# Substitutions in a minibinder against a VRR-NUC protein

The target is a VRR-NUC domain-containing protein from Bacillota.

Target sequence: MRESDVQNSVRLALNPYATIFRGNVGKVRMTDGRWFDTGLPKGFSDLFGFRKTDGKMIFLEIKNAKGRLRDDQRHFLEAVSQYDVISGVARSVEEAIEIVERGLKFNELH

Starting binder sequence: MIRRYRLIYRYGTYYADVEVDIGPDISLEEVNEKINRAMKFMDDFQGIKYSPDTRAELLEKTLLN

Here is the predicted structure of the unmutated complex.
Amino acid sequence: MRESDVQNSVRLALNPYATIFRGNVGKVRMTDGRWFDTGLPKGFSDLFGFRKTDGKMIFLEIKNAKGRLRDDQRHFLEAVSQYDVISGVARSVEEAIEIVERGLKFNELH
Amino acid sequence: MIRRYRLIYRYGTYYADVEVDIGPDISLEEVNEKINRAMKFMDDFQGIKYSPDTRAELLEKTLLN
Repeated sequence: MRESDVQNSVRLALNPYATIFRGNVGKVRMTDGRWFDTGLPKGFSDLFGFRKTDGKMIFLEIKNAKGRLRDDQRHFLEAVSQYDVISGVARSVEEAIEIVERGLKFNELH
Repeated sequence: MIRRYRLIYRYGTYYADVEVDIGPDISLEEVNEKINRAMKFMDDFQGIKYSPDTRAELLEKTLLN
């Protein structure tokens, strides 16, 4: 299963629980053709958002079954987890829902 | 009933480029406020200090489907 398929499934399935954004990192192209840098750092998670029940911020990295975190992705998740946020890596819809509903924080799987 | 948008914001000297699904339970105004909260969080996270009055300004909204 492609990682993008997992991301799309997670994004749709989380809609009842959270407002979820997918952020584009790096340069953005405006409709007038100009390019501008975004304010998002390297390793910024695939999905971010806010839980509907209490507004707690969410950062989720999405992987397929075999995908590995890059060093910048791991660093970002570790750093944001110092804040009062929900954070984690999800490889399925079920994992993503568990992370968001329980308000879990990133723990690197070994 | 649920529509997907690409939204581009200006926030201080930076830009945000995001995609979001907007259904009947959230307005664009509420989405804009959530982006403003996220950019303020990222400033604090990165140690950047903008004026408390700095706000995300929506520049582009494109329906993706």

All structures and binding changes here are computational predictions, not experimental observations.

## 1. Y14L

Binder Tyr14, in strand 2, rests on target Gly39. The leucine mutant scores above the start and becomes the working design. Leu14 keeps that contact, while binder Glu19 gains a salt bridge to target Arg11 and binder Arg4 a hydrogen bond to target Asn8. Removing the ring may let the strands settle better.

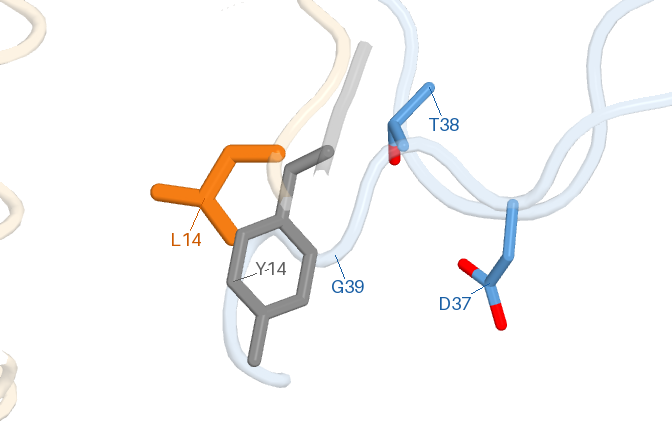
Y14L beside target Asp37, Thr38 and Gly39, with the old side chain gray, the new one orange and target residues blue. Here and below, any dashes link polar atoms that lie close in one sampled model; the description keeps to bonds found in a majority of the models.

## 2. V31E

In the binder's helix, Val31 packs against target Phe21. With glutamate there, the mutant scores below the working design. Glu31 only grazes target Thr19 and Phe21, and binder Asp25 loses its salt bridge to target Lys52. A charge probably suits this aromatic surface poorly.

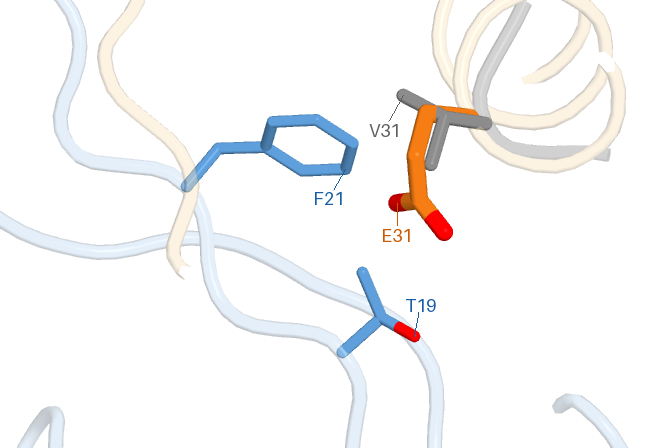
V31E with target Thr19 and Phe21.

## 3. F45W

Further along the helix, binder Phe45 lies against target Phe76, Ala79, Val80 and Tyr83. Tryptophan scores below phenylalanine here. It reaches target Pro41 but gives up Val80, suggesting that the larger ring fits this patch less well.

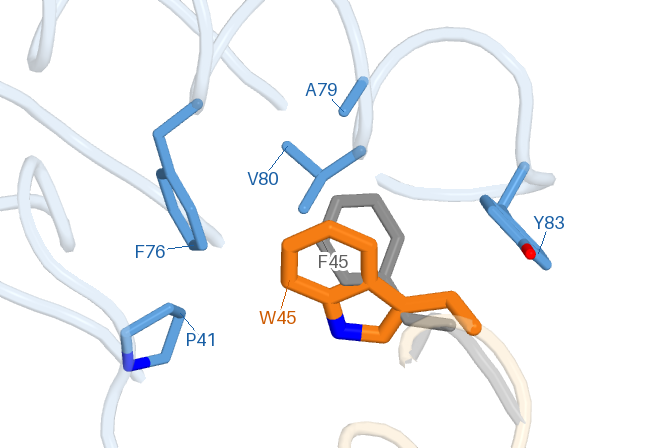
F45W among target Pro41, Phe76, Ala79, Val80 and Tyr83.

## 4. I8F

Binder Ile8, in strand 1, touches target Met30. The phenylalanine mutant scores far below the working design and cannot be placed reliably on the target. The rigid ring may be too bulky, though there are no contacts to confirm this.

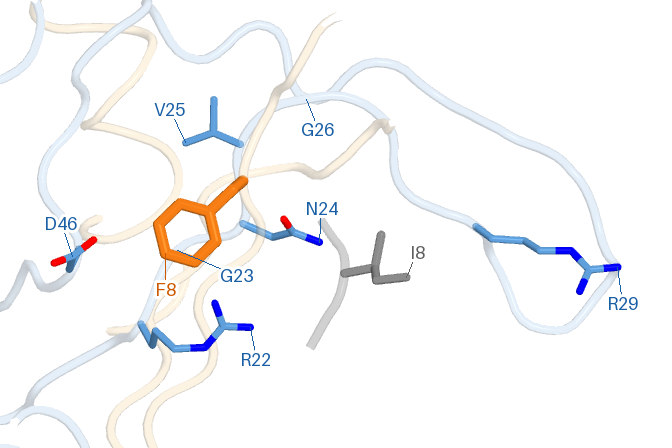
I8F overlaid on the working design's pose, with target residues including Arg22, Asn24 and Arg29.

## 5. E19F

From strand 2, binder Glu19 forms salt bridges with target Arg11 and Arg22 and pairs with the latter's backbone. Phenylalanine drops the score far below that of the working design. No dependable binding geometry emerges, plausibly because both arginines lose a countercharge.

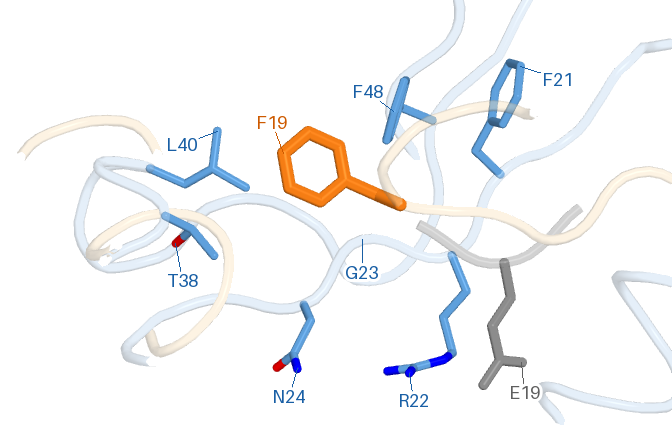
E19F overlaid on the working design's pose, near target Phe21, Arg22 and Gly23.

## 6. L14F

Binder Leu14 contacts target Gly39, and this substitution restores a ring. The mutant scores below the working design. Phe14 still meets Gly39, but the links from binder Arg4 and Glu19 to target Asn8 and Arg11, respectively, disappear. Tyrosine's drawback therefore seems to be its ring more than its hydroxyl.

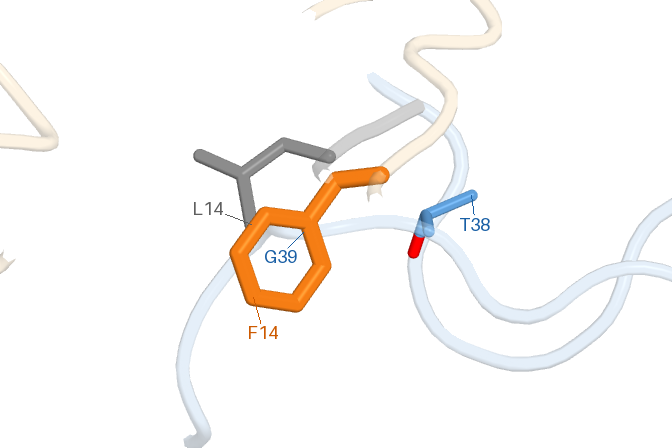
L14F beside target Thr38 and Gly39.

## 7. Q46Y

Gln46, in the binder's helix, only brushes target Gly39 and Pro41. Tyrosine in its place scores below the working design. The ring packs against Pro41, but binder Glu19 loses its salt bridge to target Arg11 and binder Arg4 its hydrogen bond to target Asn8. Those losses may outweigh the local gain.

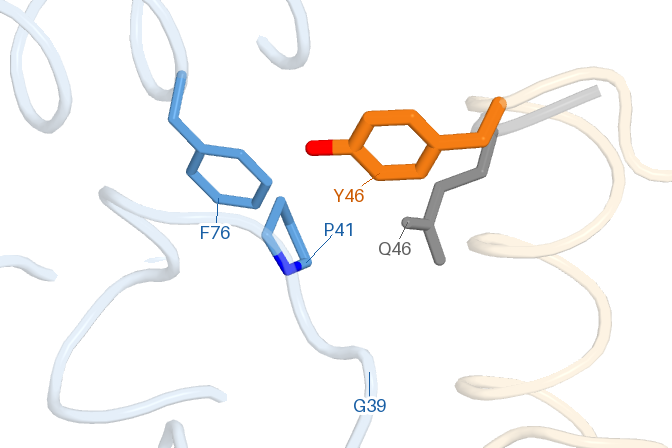
Q46Y with target Gly39, Pro41 and Phe76.

## 8. M42V

Binder Met42 extends from the helix to target Pro41, Phe44 and Phe76. Valine scores far below methionine, leaving the complex without a trustworthy arrangement. Short and branched near the backbone, valine probably cannot span this pocket, and it is also less suited to a helix.

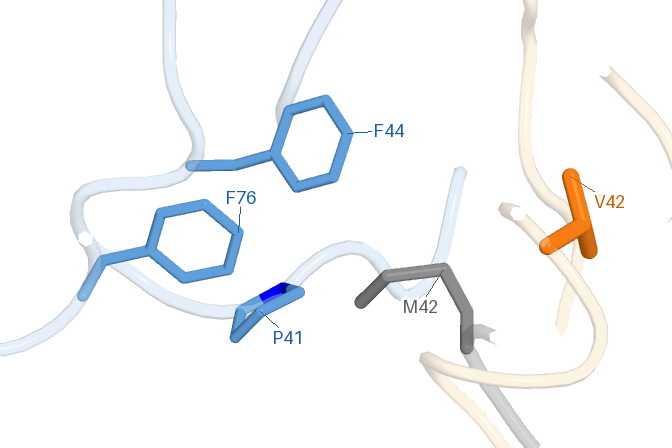
M42V overlaid on the working design's pose, with target Pro41, Phe44 and Phe76.

## 9. R37N

In the helix, binder Arg37 leans on target Phe50 and hydrogen-bonds to the backbone of target Gly55. The asparagine mutant scores about level with the working design and is not adopted. Asn37 keeps the Phe50 contact without the hydrogen bond, so that bond appears dispensable.

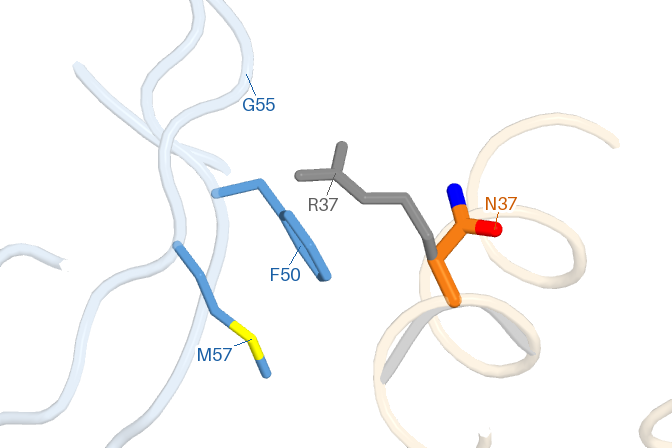
R37N with target Phe50, Gly55 and Met57.

## 10. F45V

Valine replaces binder Phe45, whose ring covers target Phe76, Ala79, Val80 and Tyr83. The result scores far below the working design. Val45 retains only Tyr83, and binder Arg4 loses target Asn8 and Arg11. Lost hydrophobic coverage, perhaps compounded by valine's low helix propensity, is the likely cause.

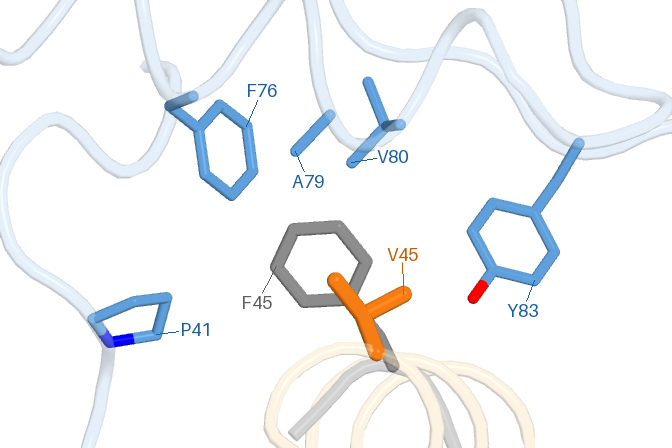
F45V among target Pro41, Phe76, Ala79, Val80 and Tyr83.

## 11. E60F

Binder Glu60, in strand 3, sits against target Met30 and Thr31, hydrogen-bonding to the threonine's side chain and backbone. With phenylalanine, the binder scores far below the working design, and its placement becomes uncertain. The ring cannot replace those hydrogen bonds, which may anchor this target loop.

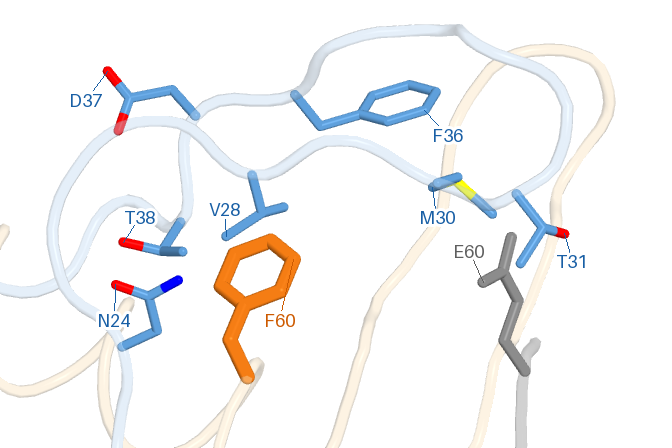
E60F overlaid on the working design's pose, with target residues including Met30, Thr31 and Phe36.

## 12. K34L

Lys34 of the binder's helix lies across target Thr19, Phe21 and Phe50. Leucine scores above lysine, so the working design becomes Y14L/K34L. Leu34 keeps the same partners, while binder Tyr15 gains a backbone hydrogen bond to target Thr38 and binder Met42 reaches target Leu40. Leucine probably covers the aromatic patch without the cost of partly burying a charge.

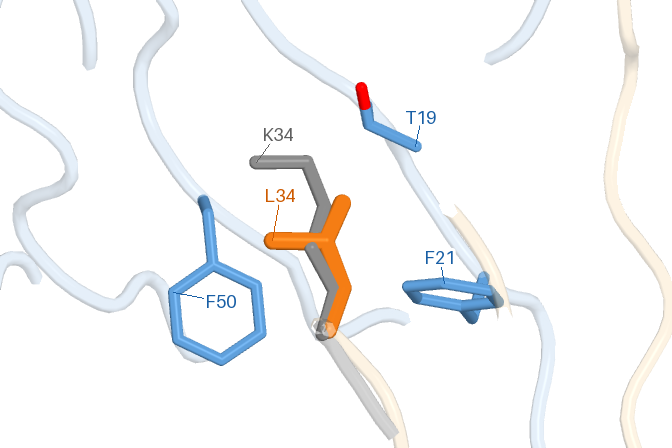
K34L against target Thr19, Phe21 and Phe50.

## 13. I35M

Next along the helix, binder Ile35 contacts target Phe21 and Phe48. Methionine scores about the same, and isoleucine stays. Met35 meets both rings too, suggesting some freedom in hydrophobic shape here.

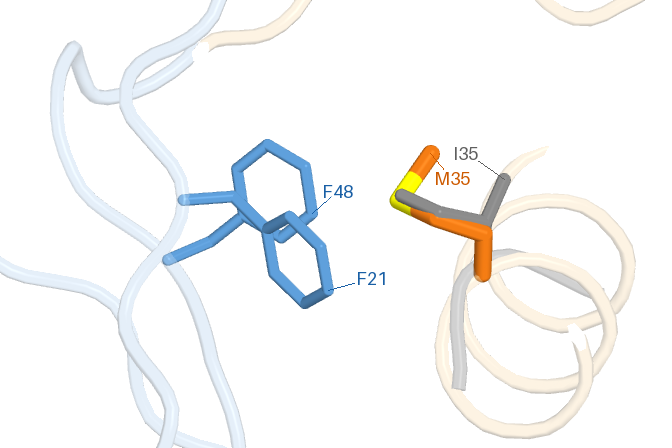
I35M against target Phe21 and Phe48.

## 14. L14G

This substitution removes the binder side chain that touches target Gly39. The mutant scores on a par with the working design, which keeps Leu14. Gly14 makes no lasting target contact, so leucine's earlier advantage likely comes from removing the aromatic ring more than from its own packing.

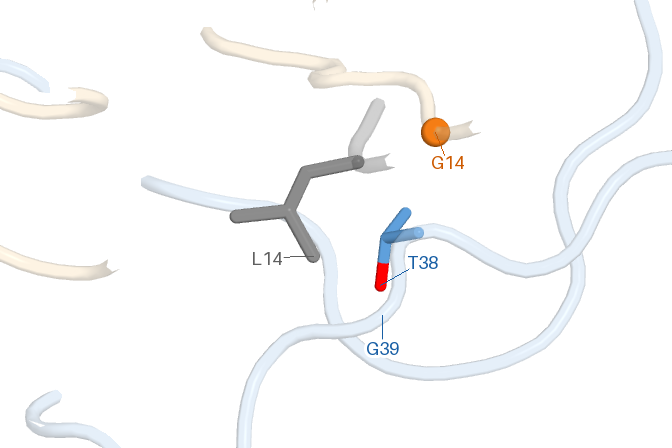
L14G beside target Thr38 and Gly39.

## 15. R37L

Leucine replaces binder Arg37, the partner of target Phe50 and Gly55. This mutant scores far below the working design and yields no reliable pose. Since asparagine is tolerated without the Gly55 hydrogen bond, losing that bond is not a sufficient explanation. The position may need polarity.

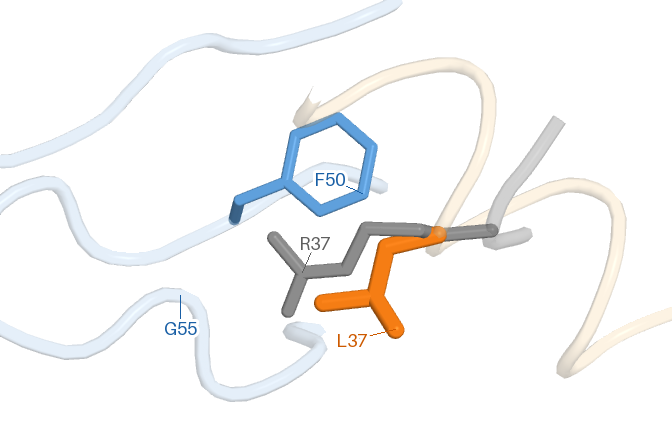
R37L overlaid on the working design's pose, with target Phe50 and Gly55.

## 16. I2L

Ile2, in a loop at the binder's N-terminus, makes only glancing contact with target Asn15. The leucine mutant scores roughly even with the working design and is set aside. Leu2 packs more fully against Asn15, while binder Met42 loses target Phe76. This peripheral position seems to matter little.

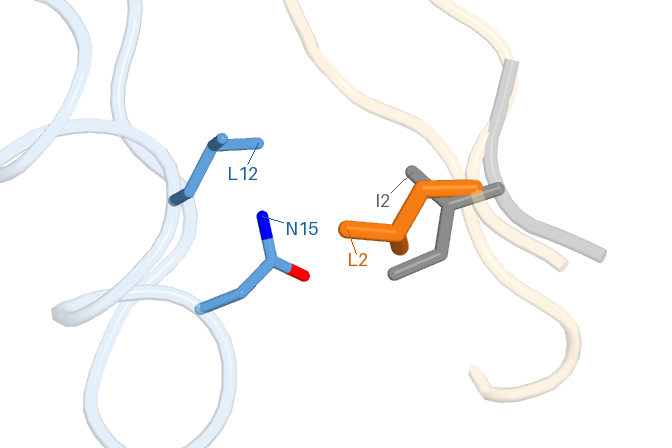
I2L near target Leu12 and Asn15.

## 17. F41H

From the helix, binder Phe41 nestles among target Met57, Phe59, Tyr83 and Val85. Histidine puts the score below the working design's. His41 touches only target Phe50 and Met57, and binder Phe45 loses target Phe76 and Ala79. A smaller, more polar ring probably seats the helix less well.

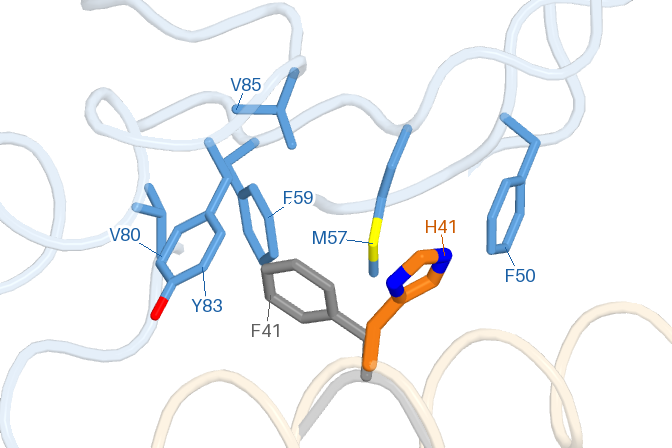
F41H among target Phe50, Met57, Phe59, Val80, Tyr83 and Val85.

## 18. F45D

Aspartate replaces binder Phe45 opposite target Phe76, Ala79, Val80 and Tyr83. The mutant scores below the working design. Asp45 scarcely reaches Tyr83, and binder Tyr15 loses its backbone bond to target Thr38. A short, charged group presumably cannot cover this patch, though the contacts do not explain why the penalty is milder than valine's.

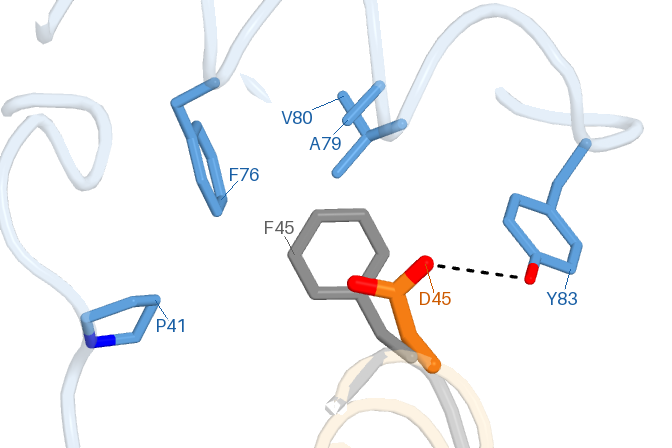
F45D among target Pro41, Phe76, Ala79, Val80 and Tyr83.

## The final design and what the predictions favor

The best design is Y14L/K34L, which scores far above the start and has a confidently predicted interface.

Final sequence: MIRRYRLIYRYGTLYADVEVDIGPDISLEEVNELINRAMKFMDDFQGIKYSPDTRAELLEKTLLN

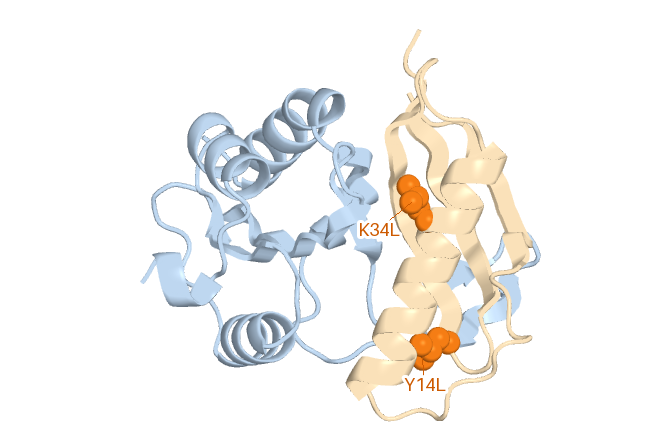
The final complex, with the target pale blue, the binder pale orange and the substituted side chains as orange spheres.

The predictions favor a binder helix with a hydrophobic face. Val31, Leu34 and Ile35 cover target Phe21 and its neighbors, with methionine also acceptable at 35. Binder position 42 does better with methionine's reach, and positions 41 and 45 with phenylalanine. Position 37 appears to prefer a polar residue such as arginine or asparagine.

The binder's strands supply polar anchors. Asp17 and Glu19 pair with the target backbone, Glu19 bridges target Arg11 and Arg22, and binder Glu60 holds target Thr31.

For predicted binding, the choices to avoid in the binder are aromatic rings at 8, 14, 19, 46 and 60, charges at 31, 34 and 45, leucine at 37, smaller side chains at 41, 42 and 45, and a larger ring at 45.